Scientist: The target is a bacterial peptidase C39: MKQTCLLAILLCLGWTGHPEAEVIEEVPFFEQQRHQCGAAALATVLAYYDRLVPPDQISQEIYNETLRGALLPDLENYAARLGFKTESGQGTLARLKESVLARKPVIVLIDNGVWLASRPHYIVVFGFNEEGFIAHDGNRPAVLIGYEAFQKRWQKMGAPYLLVYP

The starting antibody Fv, numbered sequentially along each chain (heavy, HC; light, LC), is: VH: EVQLVQSGAEVKKPGESLKISCKGSGYIGDLRWIGWVRQMPGKGLEWMGMINLRNSDTRYSPSFQGQVTISADKSITTAYLQWSSLKASDTAMYYCARLLKIDGLLILDPWGQGTLVTVSS VL: DIVMTQTPLSSPVTLGQPASISCRSSQSLEFSPNNTQLSWLQQRPGQPPRLLIYKVSDRVSGVPDRFSGSGAGTDFTLKISRVEAEDVGVYYCMQSYTDNYTFGGGTKVEIK

Colleague: All structures and binding outcomes here are computed, not measured.

Scientist: Does binding get worse or better with LC E30->L and F31->M?

Colleague: Far worse, by prediction. LC E30 only grazes target Q33, while LC F31 rests against target F30, V53, P54 and P55. Losing that ring may be the cost, but the mutations come together and the candidate has no reliable pose. The start remains the template.

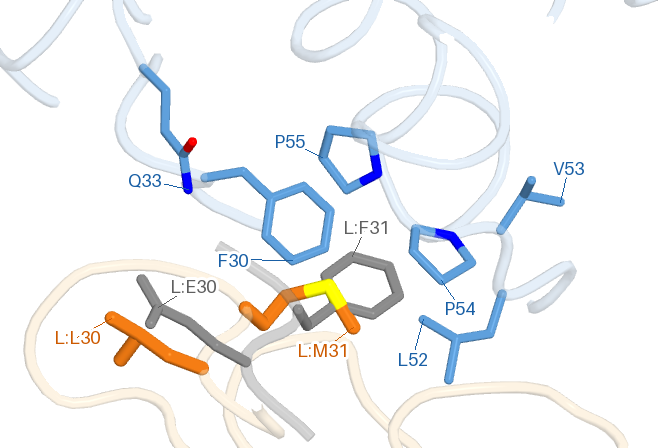
LC E30->L and F31->M by target F30, Q33 and L52 to P55, with old side chains gray, new ones orange and target residues blue. Throughout, dashed lines are the polar contacts of just the one model drawn; some don't hold up in repeat predictions, and the text doesn't count them.

Scientist: Does LC P33->I retain, exceed or fall short of the template's binding?

Colleague: It is predicted to exceed it, and becomes the template. Proline touches target loop residues E31 and Q33. Isoleucine adds target Q32 and a backbone-to-backbone hydrogen bond with E31, although LC N34 loses its own bond to that residue. The backbone NH, which proline lacks, may explain the gain.

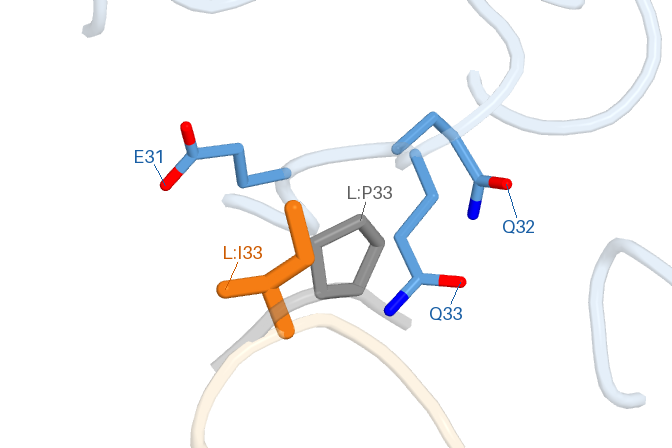
LC P33->I by target E31, Q32 and Q33.

Scientist: Does HC L106->F with LC D99->E outperform the template?

Colleague: Yes, by a large predicted margin, and both carry forward. HC F106 covers target D50 and L52, where leucine meets only L52. LC D99 skims target D50 to L52, whereas the longer glutamate lies against L52 and hydrogen-bonds to its backbone. Extra reach at either position could be responsible.

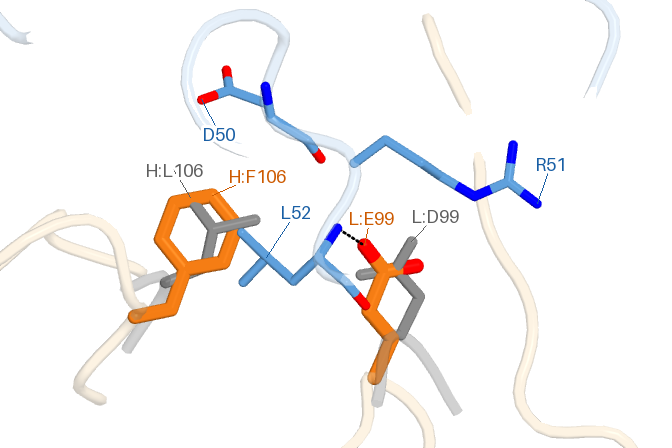
HC L106->F and LC D99->E by target D50, R51 and L52.

Scientist: Do HC R59->W and LC S32->I do anything to binding?

Colleague: Yes, they greatly weaken predicted binding. HC R59 bonds to the target's D50 backbone and leans on its R51, while LC S32 sits against target F30. The bulky replacements may not fit, but there is no dependable structure to show it.

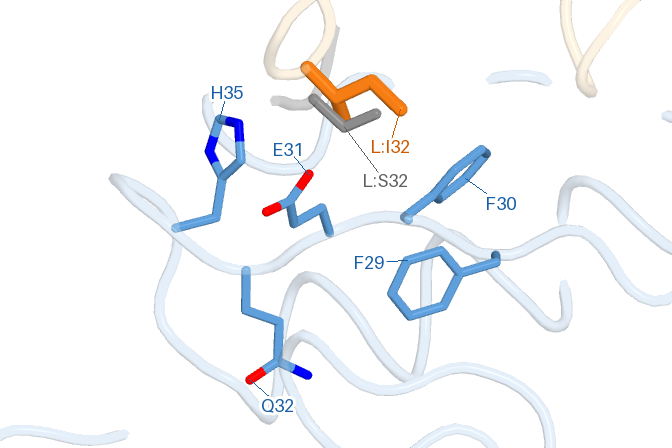
LC S32->I by target F29 to Q32 and H35.

Scientist: Is HC R32->K expected to enhance or reduce affinity?

Colleague: It is expected to do neither, so the template stays. A salt bridge to target E26 gives way to one with target D50, plausibly an even trade. LC I33 also loses touch with target Q32.

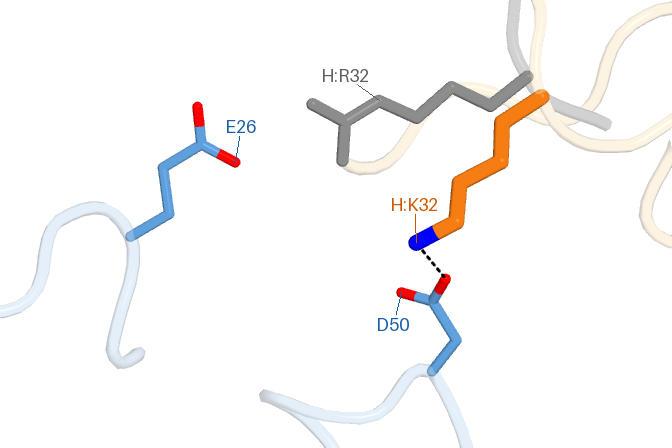
HC R32->K by target E26 and D50.

Scientist: Do HC K101->R and LC Y97->P leave the target bound more firmly?

Colleague: No, far less firmly in the prediction. Arginine keeps lysine's salt bridge to target D50 and bonds to the target's A47 and Y48 backbone, adding one to its E26 backbone. LC F31 and N34 gain contacts too. But proline barely reaches target P54, where tyrosine rests. That loss or proline's backbone constraint may outweigh the gains, though neither mutation is isolated.

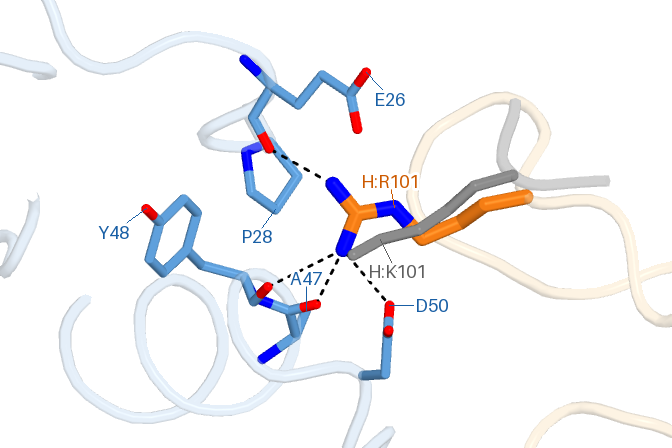
HC K101->R by target E26, A47, Y48 and D50.

Scientist: Is binding worse or better with LC S32->R?

Colleague: It is predicted to be far worse. Serine tucks against target F30, and a long, charged side chain probably fits poorly there, though the candidate gives no trustworthy pose.

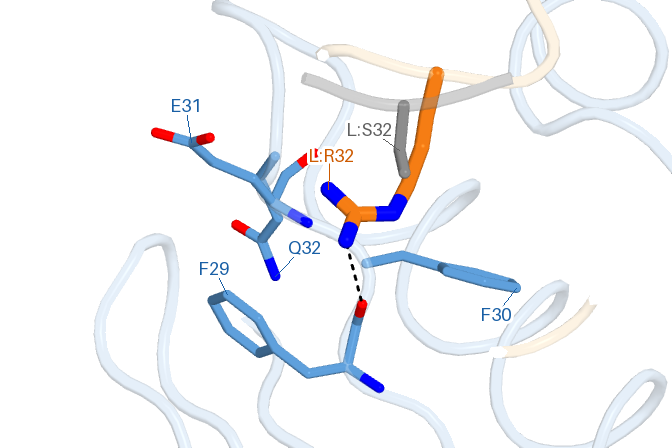
LC S32->R by target F29 to Q32.

Scientist: Does LC S32->V match, exceed or fall short of the template?

Colleague: Its computed binding falls short. Valine keeps target F30 and adds target P55, but LC I33 loses its backbone bond to target E31, and LC E99 its packing against target L52. Even modest bulk seems to unsettle other contacts.

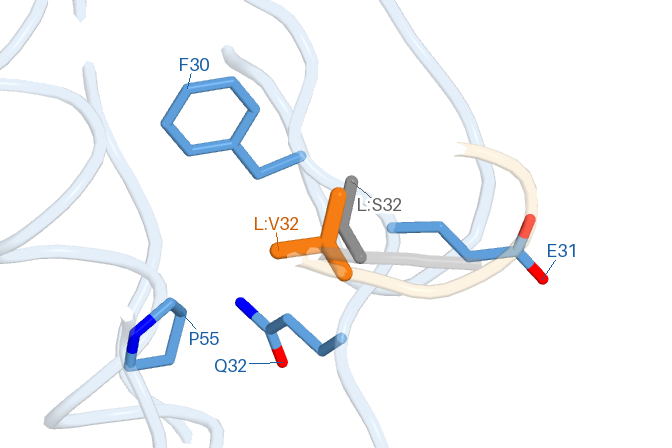
LC S32->V by target F30, E31, Q32 and P55.

Scientist: Would you say HC R32->K with LC Q37->L outperforms the template?

Colleague: Yes, it is predicted to bind better, and becomes the template. Lysine again trades target E26 for D50, and LC E99 packs less against target L52. Since lysine alone is neutral, LC L37 appears to help, by itself or in combination. Neither glutamine nor leucine there steadily touches the target, so contacts don't explain the gain.

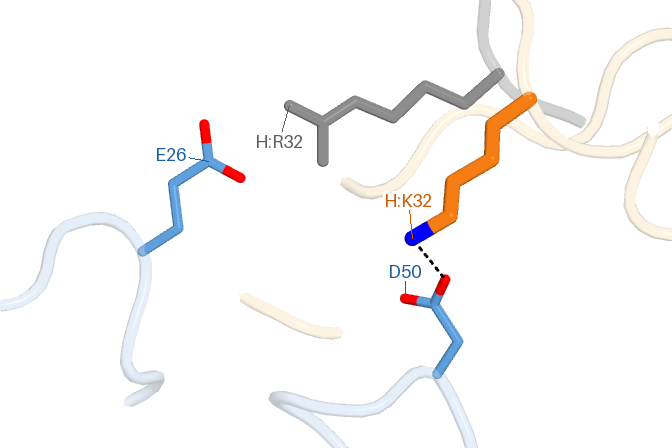
HC R32->K by target E26 and D50.

Scientist: Do LC E30->L and I33->P affect binding at all?

Colleague: Yes, they weaken modelled binding. LC position 30 brushes target Q33 either way, and proline keeps target E31 while adding Q33. These contacts don't account for the drop, though it agrees with isoleucine's earlier advantage over proline.

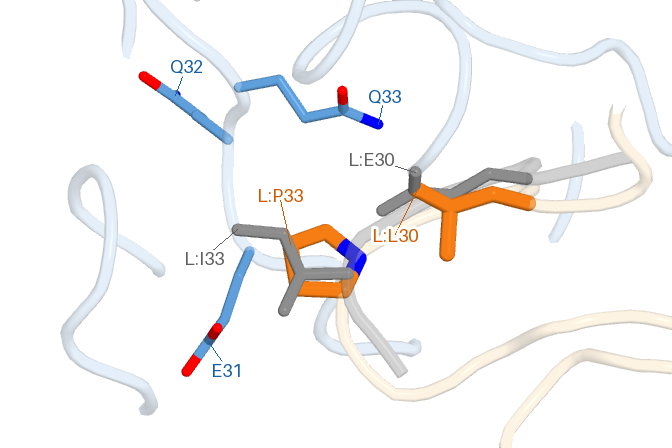
LC E30->L and I33->P by target E31, Q32 and Q33.

Scientist: Should HC W33->K with LC F31->W raise or lower affinity?

Colleague: It is expected to lower it. LC W31 keeps phenylalanine's contacts and adds target L52. HC K33, like tryptophan, touches and bonds to target D50, now at its backbone. However, HC K32 loses its bridge to target D50, and HC R59 lets go of target D50 and R51. Crowded positive charges may be responsible, but the larger LC ring could contribute.

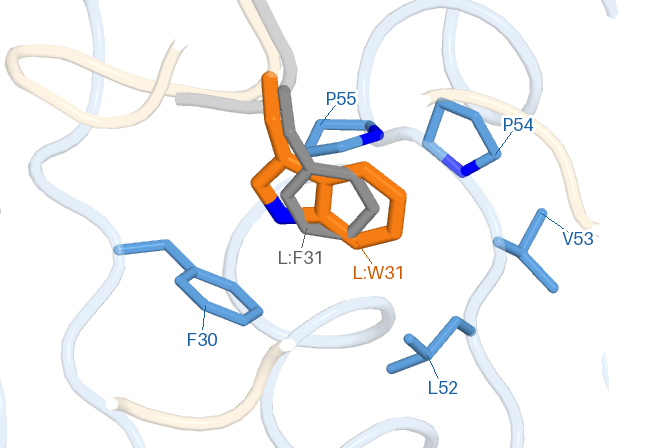
LC F31->W by target F30 and L52 to P55.

Scientist: Is the target held more firmly with HC R59->P and LC S32->F?

Colleague: No, much less firmly, according to the prediction. Proline gives up arginine's hold on the target's D50 backbone and R51. Phenylalanine still meets target F30, and LC F31 gains target L52, but the ring adds bulk where serine seems preferred. Either mutation could hurt.

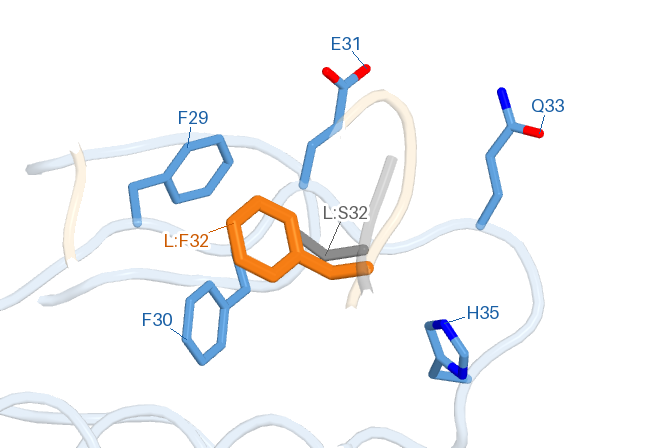
LC S32->F by target F29, F30, E31, Q33 and H35.

Scientist: Does HC F106->H make binding worse or better?

Colleague: Far worse, as modelled. Histidine keeps phenylalanine's contact with target D50 but loses target L52. A smaller, more polar ring is probably a poor partner for that hydrophobic leucine.

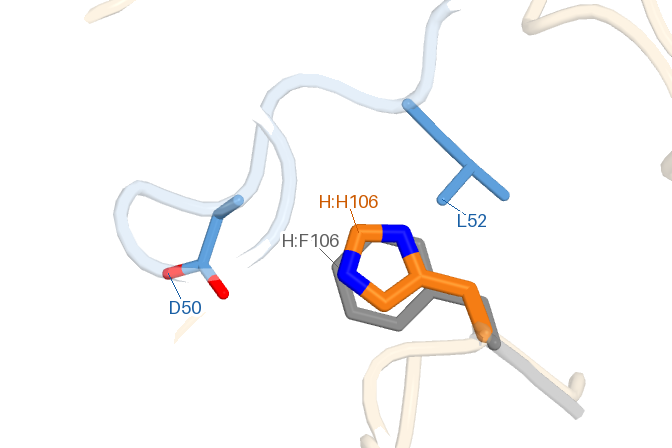
HC F106->H by target D50 and L52.

Scientist: Does HC F106->I with LC F31->G retain, exceed or fall short of the template's binding?

Colleague: It is predicted to fall far short, with no convincing pose. One ring is removed from target D50 and L52, the other from target F30 and V53 to P55. Lost hydrophobic packing is a likely cause, though each mutation's share is unknown.

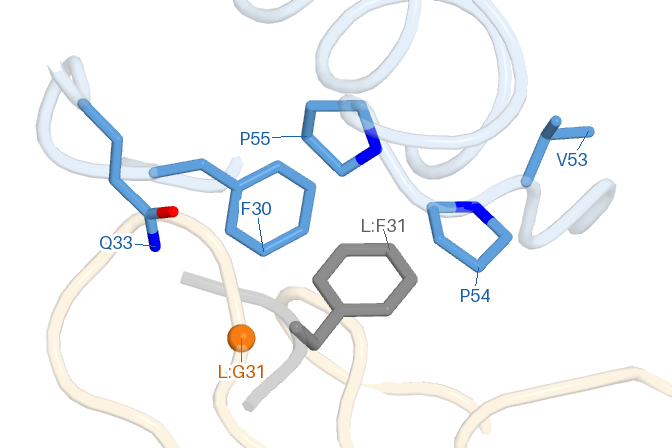
LC F31->G, laid onto the template's pose, by target F30, Q33 and V53 to P55.

Scientist: Does the LC F31->R candidate outperform the template?

Colleague: No, its predicted binding is far weaker, and its placement is uncertain. Charged arginine presumably cannot replace phenylalanine on the nonpolar patch of target F30, V53, P54 and P55.

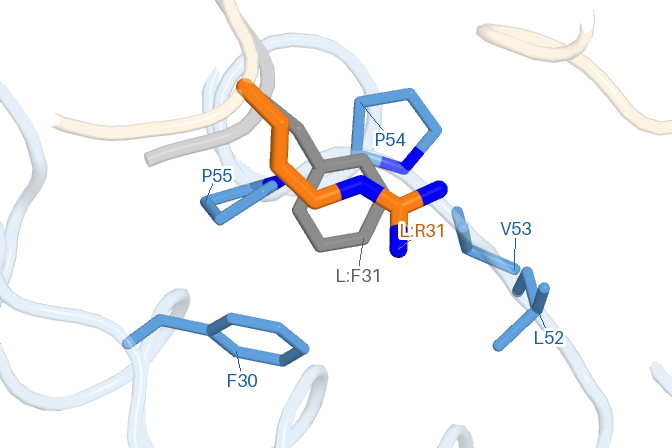
LC F31->R by target F30 and L52 to P55.

Scientist: Do HC F106->R and LC S32->T change binding?

Colleague: Yes, computed binding weakens sharply. Arginine still touches target L52 but swaps packing on target D50 for a bond to its backbone. Threonine keeps target F30 and adds P55, as valine does. Meanwhile HC W33 loses its bond to target D50, and HC K101 its bond to the target's Y48 backbone. Either mutation may disturb that network.

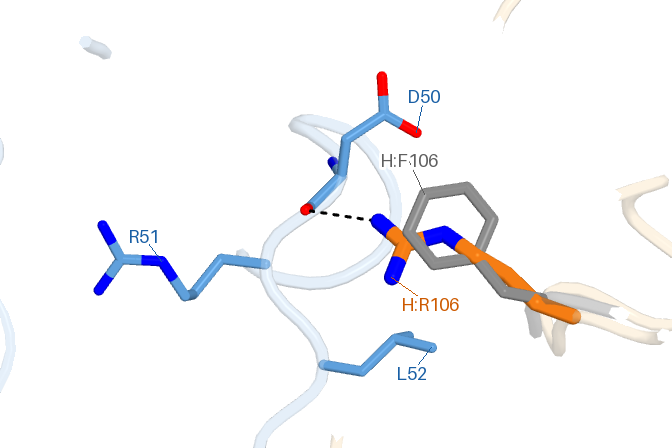
HC F106->R by target D50, R51 and L52.

Scientist: Which candidate ranks best overall?

Colleague: The one carrying HC R32->K and L106->F with LC P33->I, Q37->L and D99->E. It has a confidently modelled interface and is predicted to bind far better than the start: VH: EVQLVQSGAEVKKPGESLKISCKGSGYIGDLKWIGWVRQMPGKGLEWMGMINLRNSDTRYSPSFQGQVTISADKSITTAYLQWSSLKASDTAMYYCARLLKIDGLFILDPWGQGTLVTVSS VL: DIVMTQTPLSSPVTLGQPASISCRSSQSLEFSINNTLLSWLQQRPGQPPRLLIYKVSDRVSGVPDRFSGSGAGTDFTLKISRVEAEDVGVYYCMQSYTENYTFGGGTKVEIK

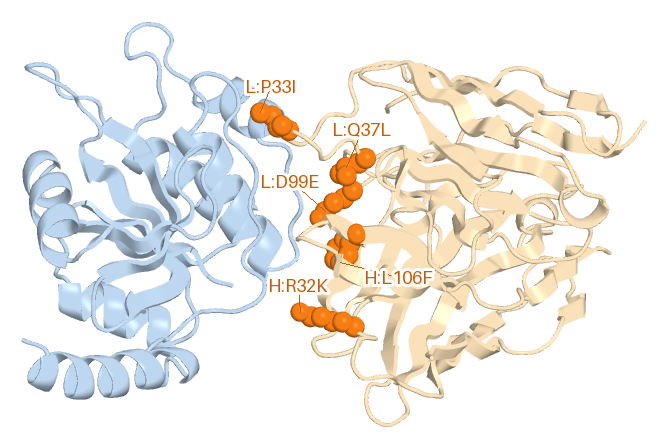
The whole final complex, with the target pale blue, the binder pale orange and side chains that differ from the start as orange spheres.

Scientist: What does this target want from a binder?

Colleague: The predictions favor surrounding target D50 with salt bridges from HC K32 and K101 and hydrogen bonds from HC W33 and R59, although arginine serves about as well at HC 32. Beside that they favor hydrophobic cover: HC F106 on target L52, HC L105 on target F30 and L52, LC F31 on target F30 and V53 to P55, and LC Y97 on target P54.

On the LC they also prefer a small serine at 32 and isoleucine over proline at 33. LC E99, which in the final design bridges to target R51 and bonds to the target's L52 backbone, is supported only as part of a pair, as is LC L37. The predictions argue against enlarging LC 32, putting polar or charged side chains at LC 31 or HC 106, and combinations that strip contacts from target D50 or P54.